# Shaping a minibinder against ketosteroid isomerase

The target is a bacterial ketosteroid isomerase, an enzyme that shifts a double bond within steroids. The site addressed by the binder spans a glycine-rich loop, the end of a helix, a leucine-bearing loop and a charged stretch near the C terminus.

Target sequence: MDTKIRLLEALYDRFNARDIDGVLASLTDDVAWANGMEGGHVHGPEAIRAYWTHQWSVIDPRVEPVGFHRRDGETVRVDVRQIVHDLKGTLLADAVVGHVFQFRGGKVARFDIEEA

Starting design, a minibinder of 93 residues: NAALIDTLLAFFLYFNFYGRRSGGGSSSLEEALRIFRQYLERLIEMIQENEDPDEESYETLRMLVNLYLRMQAEVQREQREEEEEEEEERRRQ

Folding the sequences together gives this model.
């Protein structure tokens, strides 16, 4: 089984469980992470923690991987069903997006968002 | 509410008409996306504070959230294209 795909499956499970520390442990110290709310990238695990903490104060997102595609030895594209509710549980969005992960040394070094 | 929605639509139009020109670059689109997100968050919060918001408010909010998602994906794609062009240029020079 592909170790990178297994890591990503666990990463999505941990994100949905709000296990921030579990997700950050799989990232490089210099990770570049797409800022889905503002565009651009945030850098480093603590910036990601701040970004997610703010995001979860406004919306309740869940992410379900529905397809994995290797682009090269260090890059995996994931088709992801992104289901977003407000904090009262009202559905705001249910759409498929593309997540692209670049690995370095067995950890995620870069995350980008693409159209499905 | 109505004023917030009008402001959000104005930034969407800016995104489609002005921010996509090469002279503005991806940083102008990022700024428009950031402002759109801030106003959208305010609208989400306002609707949540209403104990009995009507269905039209939620339908409008869903439409705006979907517009935002399309904008963010486009900004990310443009950023990657700019990075790839800059890298390729450096390699050839």
């Amino acid at each position: 089984m592909d170790t990178k795909i297994r890591l990503l499956e666990a990463l999505y499970d941990r994100f949905n469980a709000r296990d921030i520390d579990g997700v950050l442990a799989s990232l490089t110290d210099d990770v570049a992470w797409a800022n889905g709310m503002e565009g651009g990238h945030v850098h480093g695990p603590e910036a990601i923690r701040a970004y997610w903490t703010h995001q979860w104060s406004v919306i309740d997102p869940r992410v379900e991987p529905v397809g994995f595609h290797r682009r090269d030895g260090e890059t995996v594209r994931v088709d992801v069903r992104q289901i977003v509710h407000d904090l009262k549980g009202t559905l705001l969005a249910d759409a498929v997006v593309g997540h692209v992960f670049q690995f370095r040394g067995g950890k995620v070094a870069r995350f980008d968002i693409e159209e499905a | 509410n109505a004023a917030l929605i009008d402001t959000l639509l104005a930034f969407f139009l800016y995104f489609n008409f002005y921010g996509r020109r090469s002279g503005g670059g991806s940083s102008s689109l990022e700024e428009a996306l950031r402002i759109f997100r801030q106003y959208l968050e305010r609208l989400i919060e306002m609707i949540q504070e209403n104990e009995d918001p009507d269905e039209e408010s939620y339908e409008t909010l869903r439409m705006l959230v979907n517009l935002y998602l399309r904008m963010q994906a486009e900004v990310q794609r443009e950023q990657r294209e700019e990075e790839e062009e800059e890298e390729e240029e450096r390699r050839r020079q």

Every structure here is computed, and every effect on binding comes from a calculation on the interface, not from an experiment.

Binder helix 2 runs from target M37 and E38, past H54 and V58, to the loop around K88. Binder helix 3 returns across target L92 and G36 to the stretch from R110 to E115. Each step makes one or more substitutions in the running best, which at first is the starting design.

## Along the two contact helices

The first step combines R34K, R62A and Q79E, and the result is a large predicted loss. In the starting design, binder R34 rests on target E38, binder R62 hydrogen-bonds to the backbone of target L91 and lies against L92, and binder Q79 only grazes the target. Alanine can replace neither the reach nor the hydrogen bond of R62, making it a plausible culprit. However, the variant cannot be placed reliably on the target, and this step does not separate the substitutions.

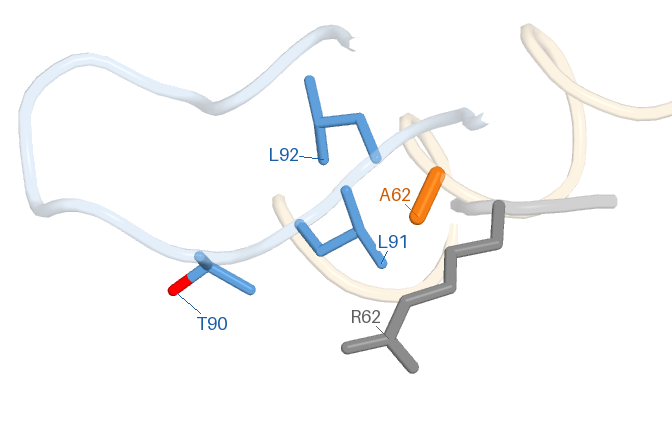
R62A beside target T90, L91 and L92, with the old side chain in gray, the new one in orange and target residues in blue. Dashes in these pictures mark polar contacts in a single prediction; the discussion ignores those that don't recur across predictions.

With L33S, predicted binding is reduced. Binder L33 makes only glancing contact with target M37 and G39, and the serine variant has no dependable bound structure. So little contact hardly explains the loss, though a small polar residue may support helix 2 less well than leucine.

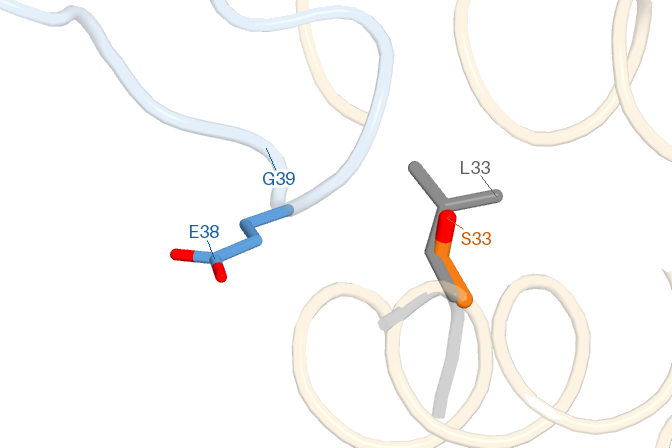
L33S near target E38 and G39.

E41R is predicted to be severely damaging. Binder E41 hydrogen-bonds to target H54 and sits against both H54 and V58. Arginine is longer, reverses the charge and cannot accept a hydrogen bond from histidine. Any of these could matter, but the variant's position on the target is too uncertain to tell.

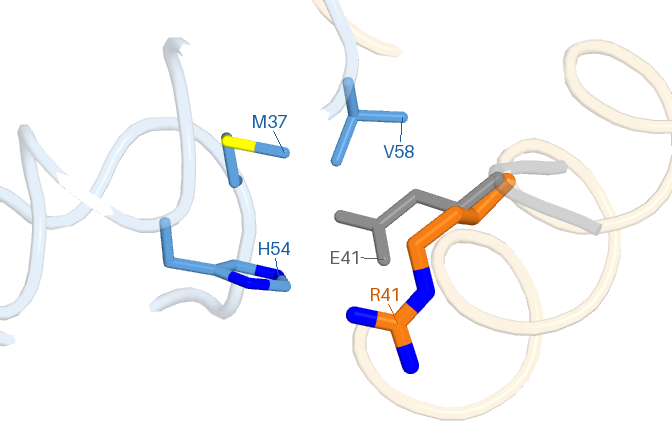
E41R with target M37, H54 and V58.

## Beside the glycine-rich loop

Y68S is predicted to be tolerated. Binder Y68 hydrogen-bonds to the backbone of target G36, whereas the much shorter serine makes no lasting contact. That bond appears dispensable, perhaps because water can satisfy an exposed backbone about as well. A tie does not displace the running best, so tyrosine stays.

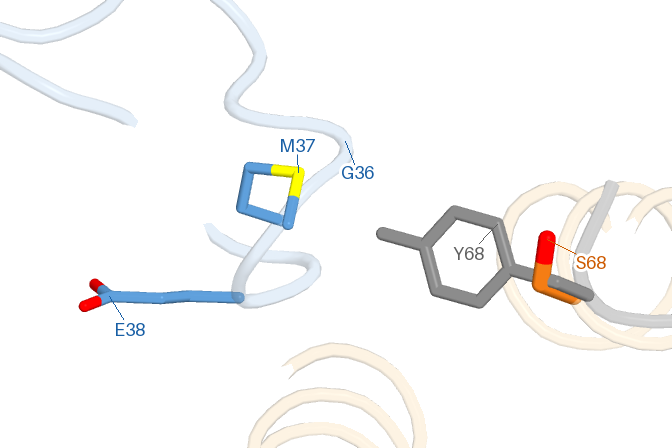
Y68S next to target G36, M37 and E38.

L33M leaves predicted binding essentially unchanged and is not kept. Like leucine, the methionine skims target M37 and G39, and it also brushes E38. Set beside the serine result, this suggests that a sizeable nonpolar side chain matters more here than its exact shape.

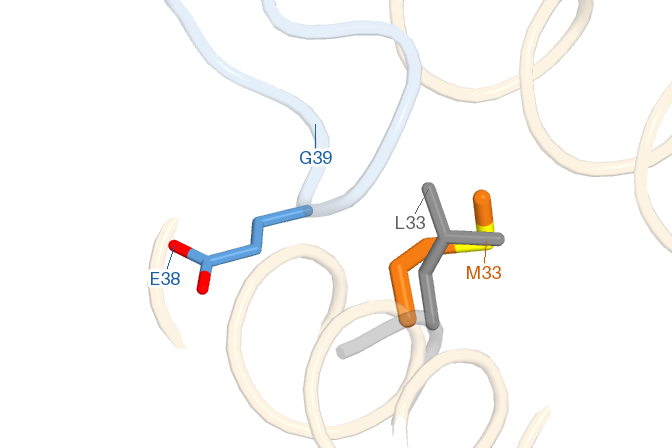
L33M alongside target E38 and G39.

## The target helix and the C-terminal strand

Together, E41Y, R80D and E83D bring neither a predicted gain nor a loss. Binder Y41 gives up the hydrogen bond to target H54 but lies against H54, Q55 and V58. Binder D80 loses arginine's bond to the backbone of target I113 and puts a negative charge near target E114, while binder D83 loses the salt bridge to target R110.

Elsewhere, binder E30, R37 and E45 pick up contacts with target G40, N35 and V58, respectively. Gains along helix 2 may offset losses along helix 3, so the tie does not show that each substitution is harmless. The starting design remains the running best.

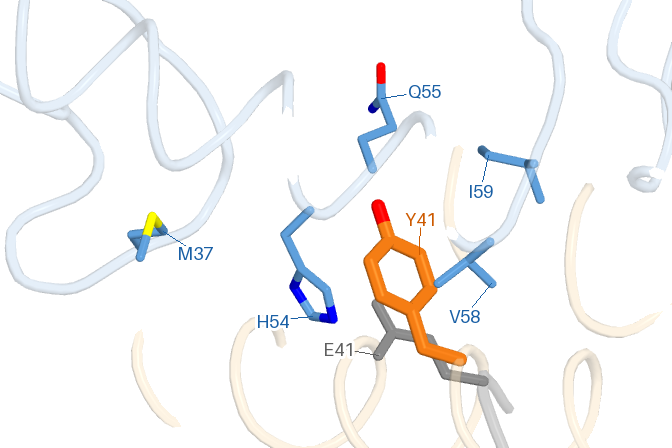
E41Y among target M37, H54, Q55, V58 and I59.

Q76N is predicted to stabilize the complex greatly. Binder Q76 hydrogen-bonds to the backbone of target G40 and leans on I113. Asparagine, one methylene shorter, instead hydrogen-bonds to target D112 and the backbone of I113, fitting against both residues. The shorter link seems to hold the same amide group where it suits this strand.

Binder A73 also gains contact with target E114, although hydrogen bonds from binder Q48 to target V58 and from binder N50 to target K88 disappear. Q76N is carried forward in the new running best.

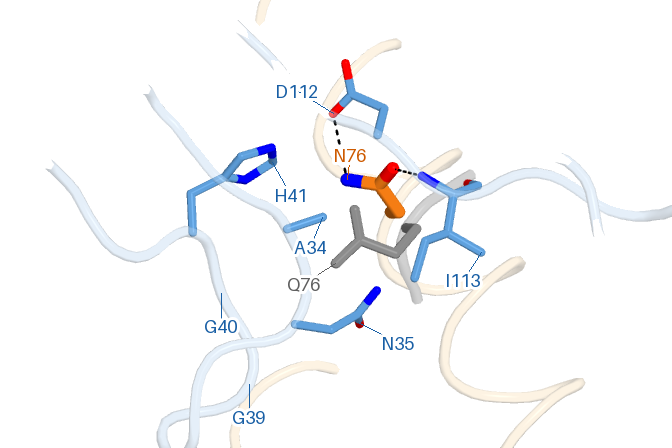
Q76N with target N35, G40, D112, I113 and neighboring residues.

## The leucine-bearing loop and the adjoining helix

The next step makes Q48S, L61I and Q72E, a set predicted to be tolerated. Binder Q48 lies against target D86 and L87 and forms backbone-mediated hydrogen bonds with L87 and K88; serine exchanges these for a bond to D86. Binder I61 touches target L92 more lightly than leucine does, and binder position 72 moves from target N35 to I113.

Binder E41 also loses its packing against target H54. New contacts from binder I44, N50 and Y58 to target I59, K88 and D86, respectively, may compensate. The set is not adopted.

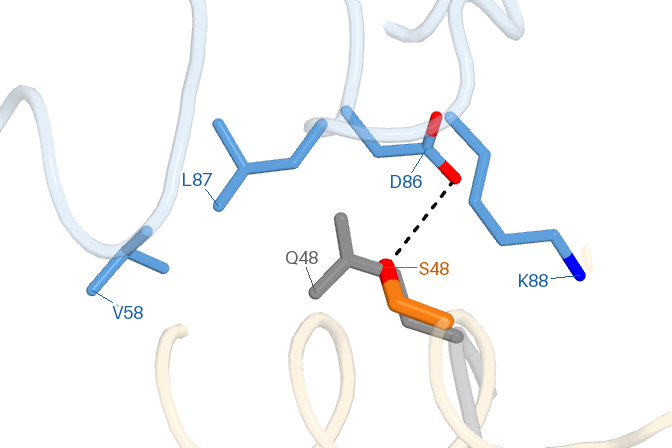
Q48S beside target V58, D86, L87 and K88.

E41A makes the design far less likely to bind, by the model. A methyl group cannot reproduce glutamate's hydrogen bond to target H54 and offers little surface to H54 and V58, and no trustworthy bound arrangement emerges. Since arginine also fares badly, size alone is probably not enough at this position.

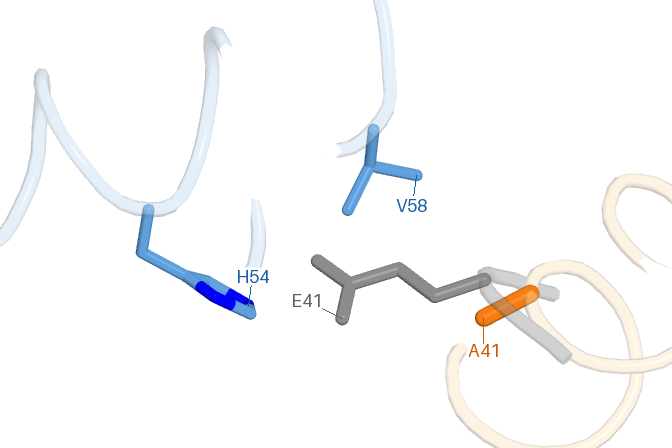
E41A facing target H54 and V58.

Combining E45I, Q48I and R62D is predicted to destabilize the complex severely. Binder E45 scarcely reaches target V58, but binder Q48 and R62 hydrogen-bond to the backbones of target L87 and L91. Neither an isoleucine nor a charged aspartate side chain can donate such a bond. Weaker anchoring on this loop is a reasonable inference, though the variant has no reliable placement and no single substitution can be blamed.

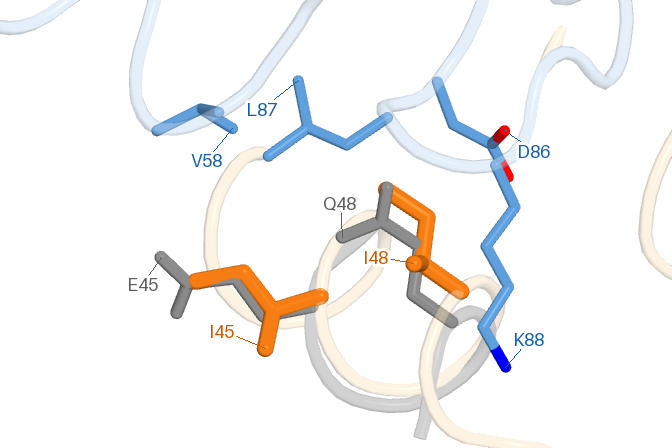
Q48I and E45I, laid onto the earlier design's pose, with target V58, D86, L87 and K88.

## Around target N35 and M37

R37M on its own produces a large predicted loss. In the running best, binder R37 hydrogen-bonds to target Y51. The new methionine cannot replace that bond and settles against the target's own M37. Binder E41 and Y68 gain contacts with target M37 and G36, but binder Q72 leaves target N35 and binder N76 loses its bond to target D112. The cost may therefore extend to the other binder helix.

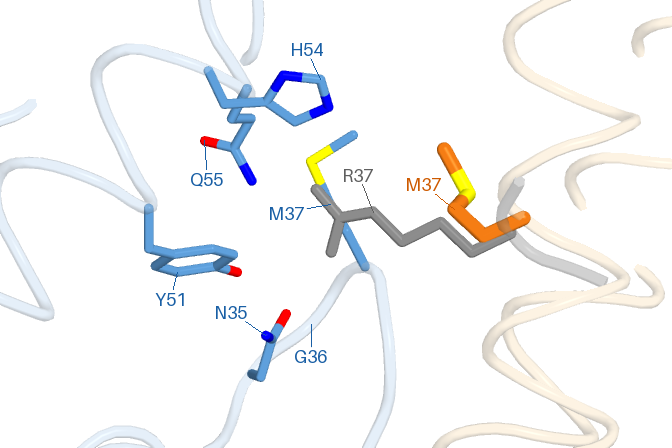
Binder R37M among target N35, G36, M37, Y51, H54 and Q55.

Predicted binding is reduced by R34Q, R37E and A73Q together. Binder position 34 shifts from target E38 to M37, and binder E37 only brushes target M37 and Y51, without arginine's hydrogen bond. Binder Q73 keeps alanine's contact with target E115 but not with E114, and a salt bridge from binder R77 to target E115 is lost. Any of these changes could contribute.

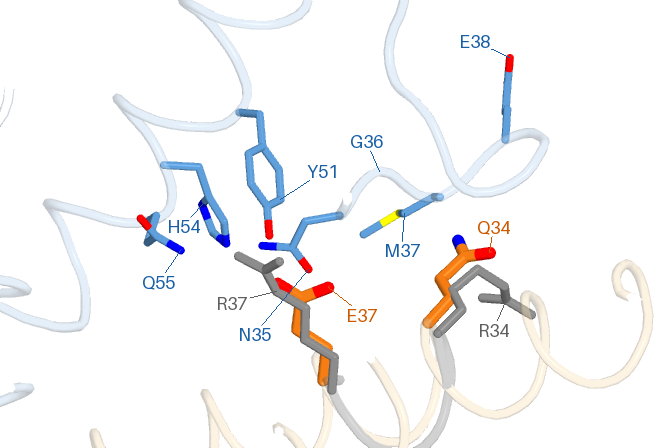
R37E and R34Q near target M37, E38, Y51 and surrounding residues.

Q72R is predicted to be strongly damaging. Binder Q72 rests against target N35, while the arginine variant finds no convincing position on the target. Glutamate here was tolerated as part of a set, so the trouble may be arginine's extra length or positive charge. The running best still carries only Q76N.

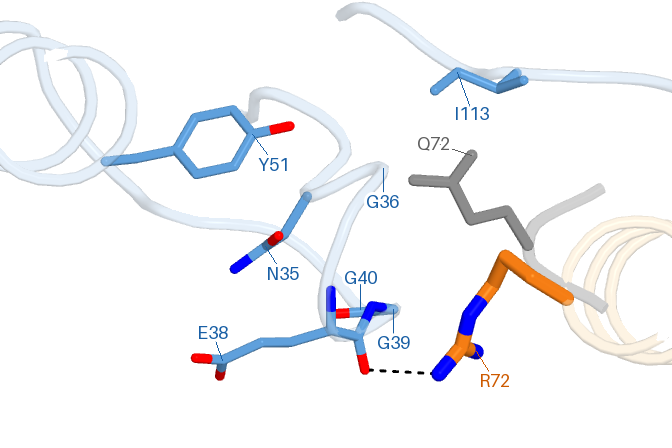
Q72R with target N35, G36, E38, G39, G40, Y51 and I113.

## The charged edges of the site

E45K, E51D and A73V together are predicted to be advantageous. Binder position 45 stays at the fringe, grazing target V58 and now S57, and binder position 51 has no persistent contact before or after. Valine at binder position 73 keeps alanine's contacts with target E114 and E115 and also reaches I113. Its added nonpolar surface is the most visible explanation, but no variant isolates it. All three substitutions join Q76N in the running best.

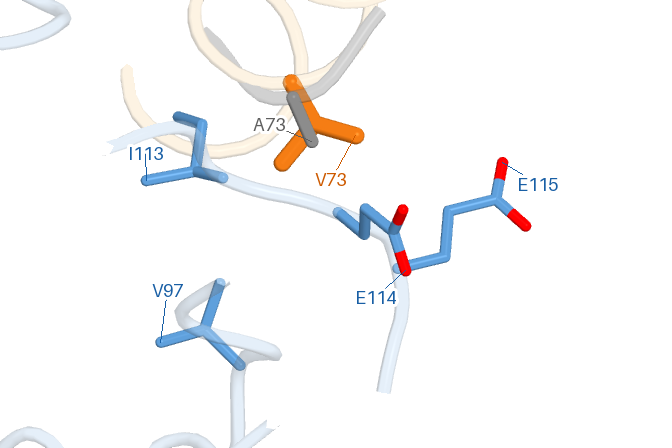
A73V beside target V97, I113, E114 and E115.

With R34K, N66Q and E81Q, predicted binding is about the same. Binder K34 keeps arginine's packing on target E38 and adds a salt bridge to it. Binder position 66 trades a faint touch on target L92 and A93 for one on A95, and binder position 81 stays out of steady contact. Binder Q79 gains a hydrogen bond to the backbone of target G39. Such polar contacts may do little more than repay the cost of displacing water, and the set is not kept.

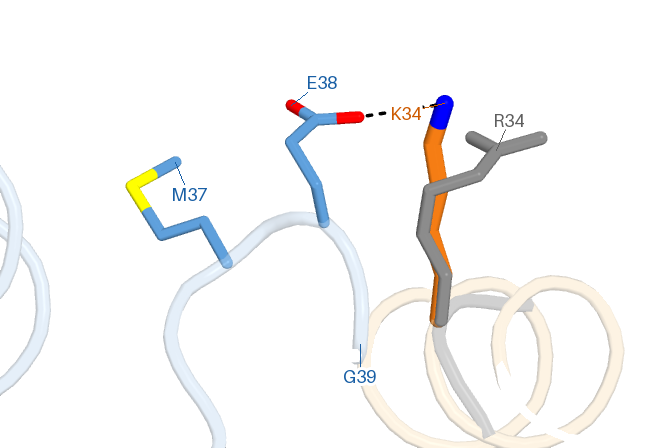
R34K next to target M37, E38 and G39.

## The middle of binder helix 2

R34K, R37M and E41V give a large predicted loss. Binder K34 still lies on target E38. Binder R37, which in this running best only skims target G36, M37 and H54, becomes a methionine set against target M37. Binder V41 retains target V58 but loses both the packing and the hydrogen bond with H54, a plausible source of harm. Meanwhile binder Y68 gains contacts with target G36 and M37, and binder L33 comes away from target G39.

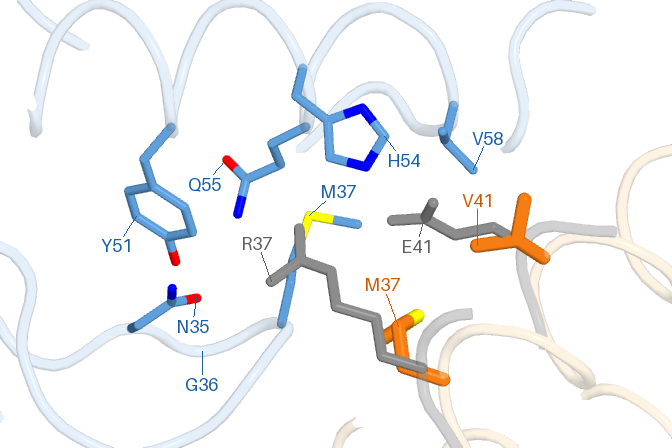
R37M and E41V with target M37, Y51, H54, V58 and nearby residues.

A design with R34K, R37M and Q38R is less likely to bind, by the model. Again binder K34 keeps target E38, the new methionine meets target M37, and binder Y68 engages target G36 and M37. Binder position 38 makes no stable contact as either residue, while binder E30 and L33 lose their hold on target G40 and G39. The loss is smaller than in the preceding step, consistent with a benefit from keeping E41, although the variants also differ at position 38.

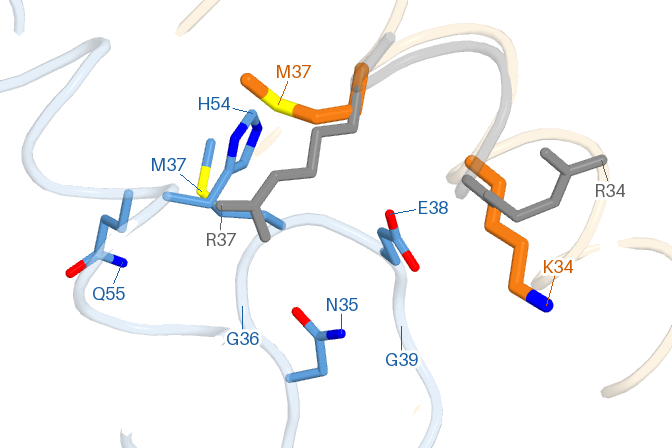
R37M and R34K near target G36, M37, E38, G39 and their neighbors.

## The interface as a whole

The best design overall carries E45K, E51D, A73V and Q76N. Its predicted binding is much improved over the start, and its interface is modelled with confidence.

Final sequence: NAALIDTLLAFFLYFNFYGRRSGGGSSSLEEALRIFRQYLERLIKMIQENDDPDEESYETLRMLVNLYLRMQVEVNREQREEEEEEEEERRRQ

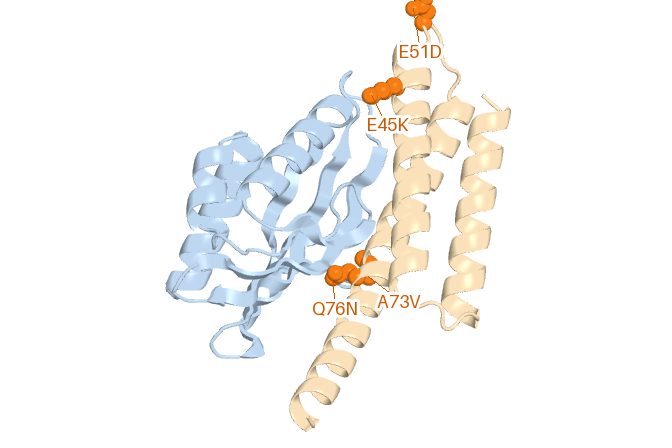
The whole final complex, with the target in pale blue, the binder in pale orange and side chains that differ from the start as orange spheres.

At the target's C-terminal strand, the predictions most clearly favor a short amide, binder N76, bonded to target D112 and the I113 backbone. A compact nonpolar residue at binder position 73 fits alongside, though valine shares its credit with K45 and D51. Binder R80 and E83 pair with target E114 and R110, without evidence that either is essential.

Along helix 2, the predictions favor a sizeable nonpolar residue at binder position 33, arginine at 37, and a side chain at 41 that engages both target H54 and V58: glutamate, or possibly tyrosine. At the leucine-bearing loop, the favored design covers target L92 with binder I44 and L61 and bonds to the backbone through binder Q48 and R62, though none of these is tested alone.

The predictions argue against serine at binder position 33, methionine at 37, alanine or arginine at 41 and arginine at 72, and less directly against valine at 41 or replacing R62. They show no clear reward for extra polar contacts from binder positions 34 and 68 to the glycine-rich loop.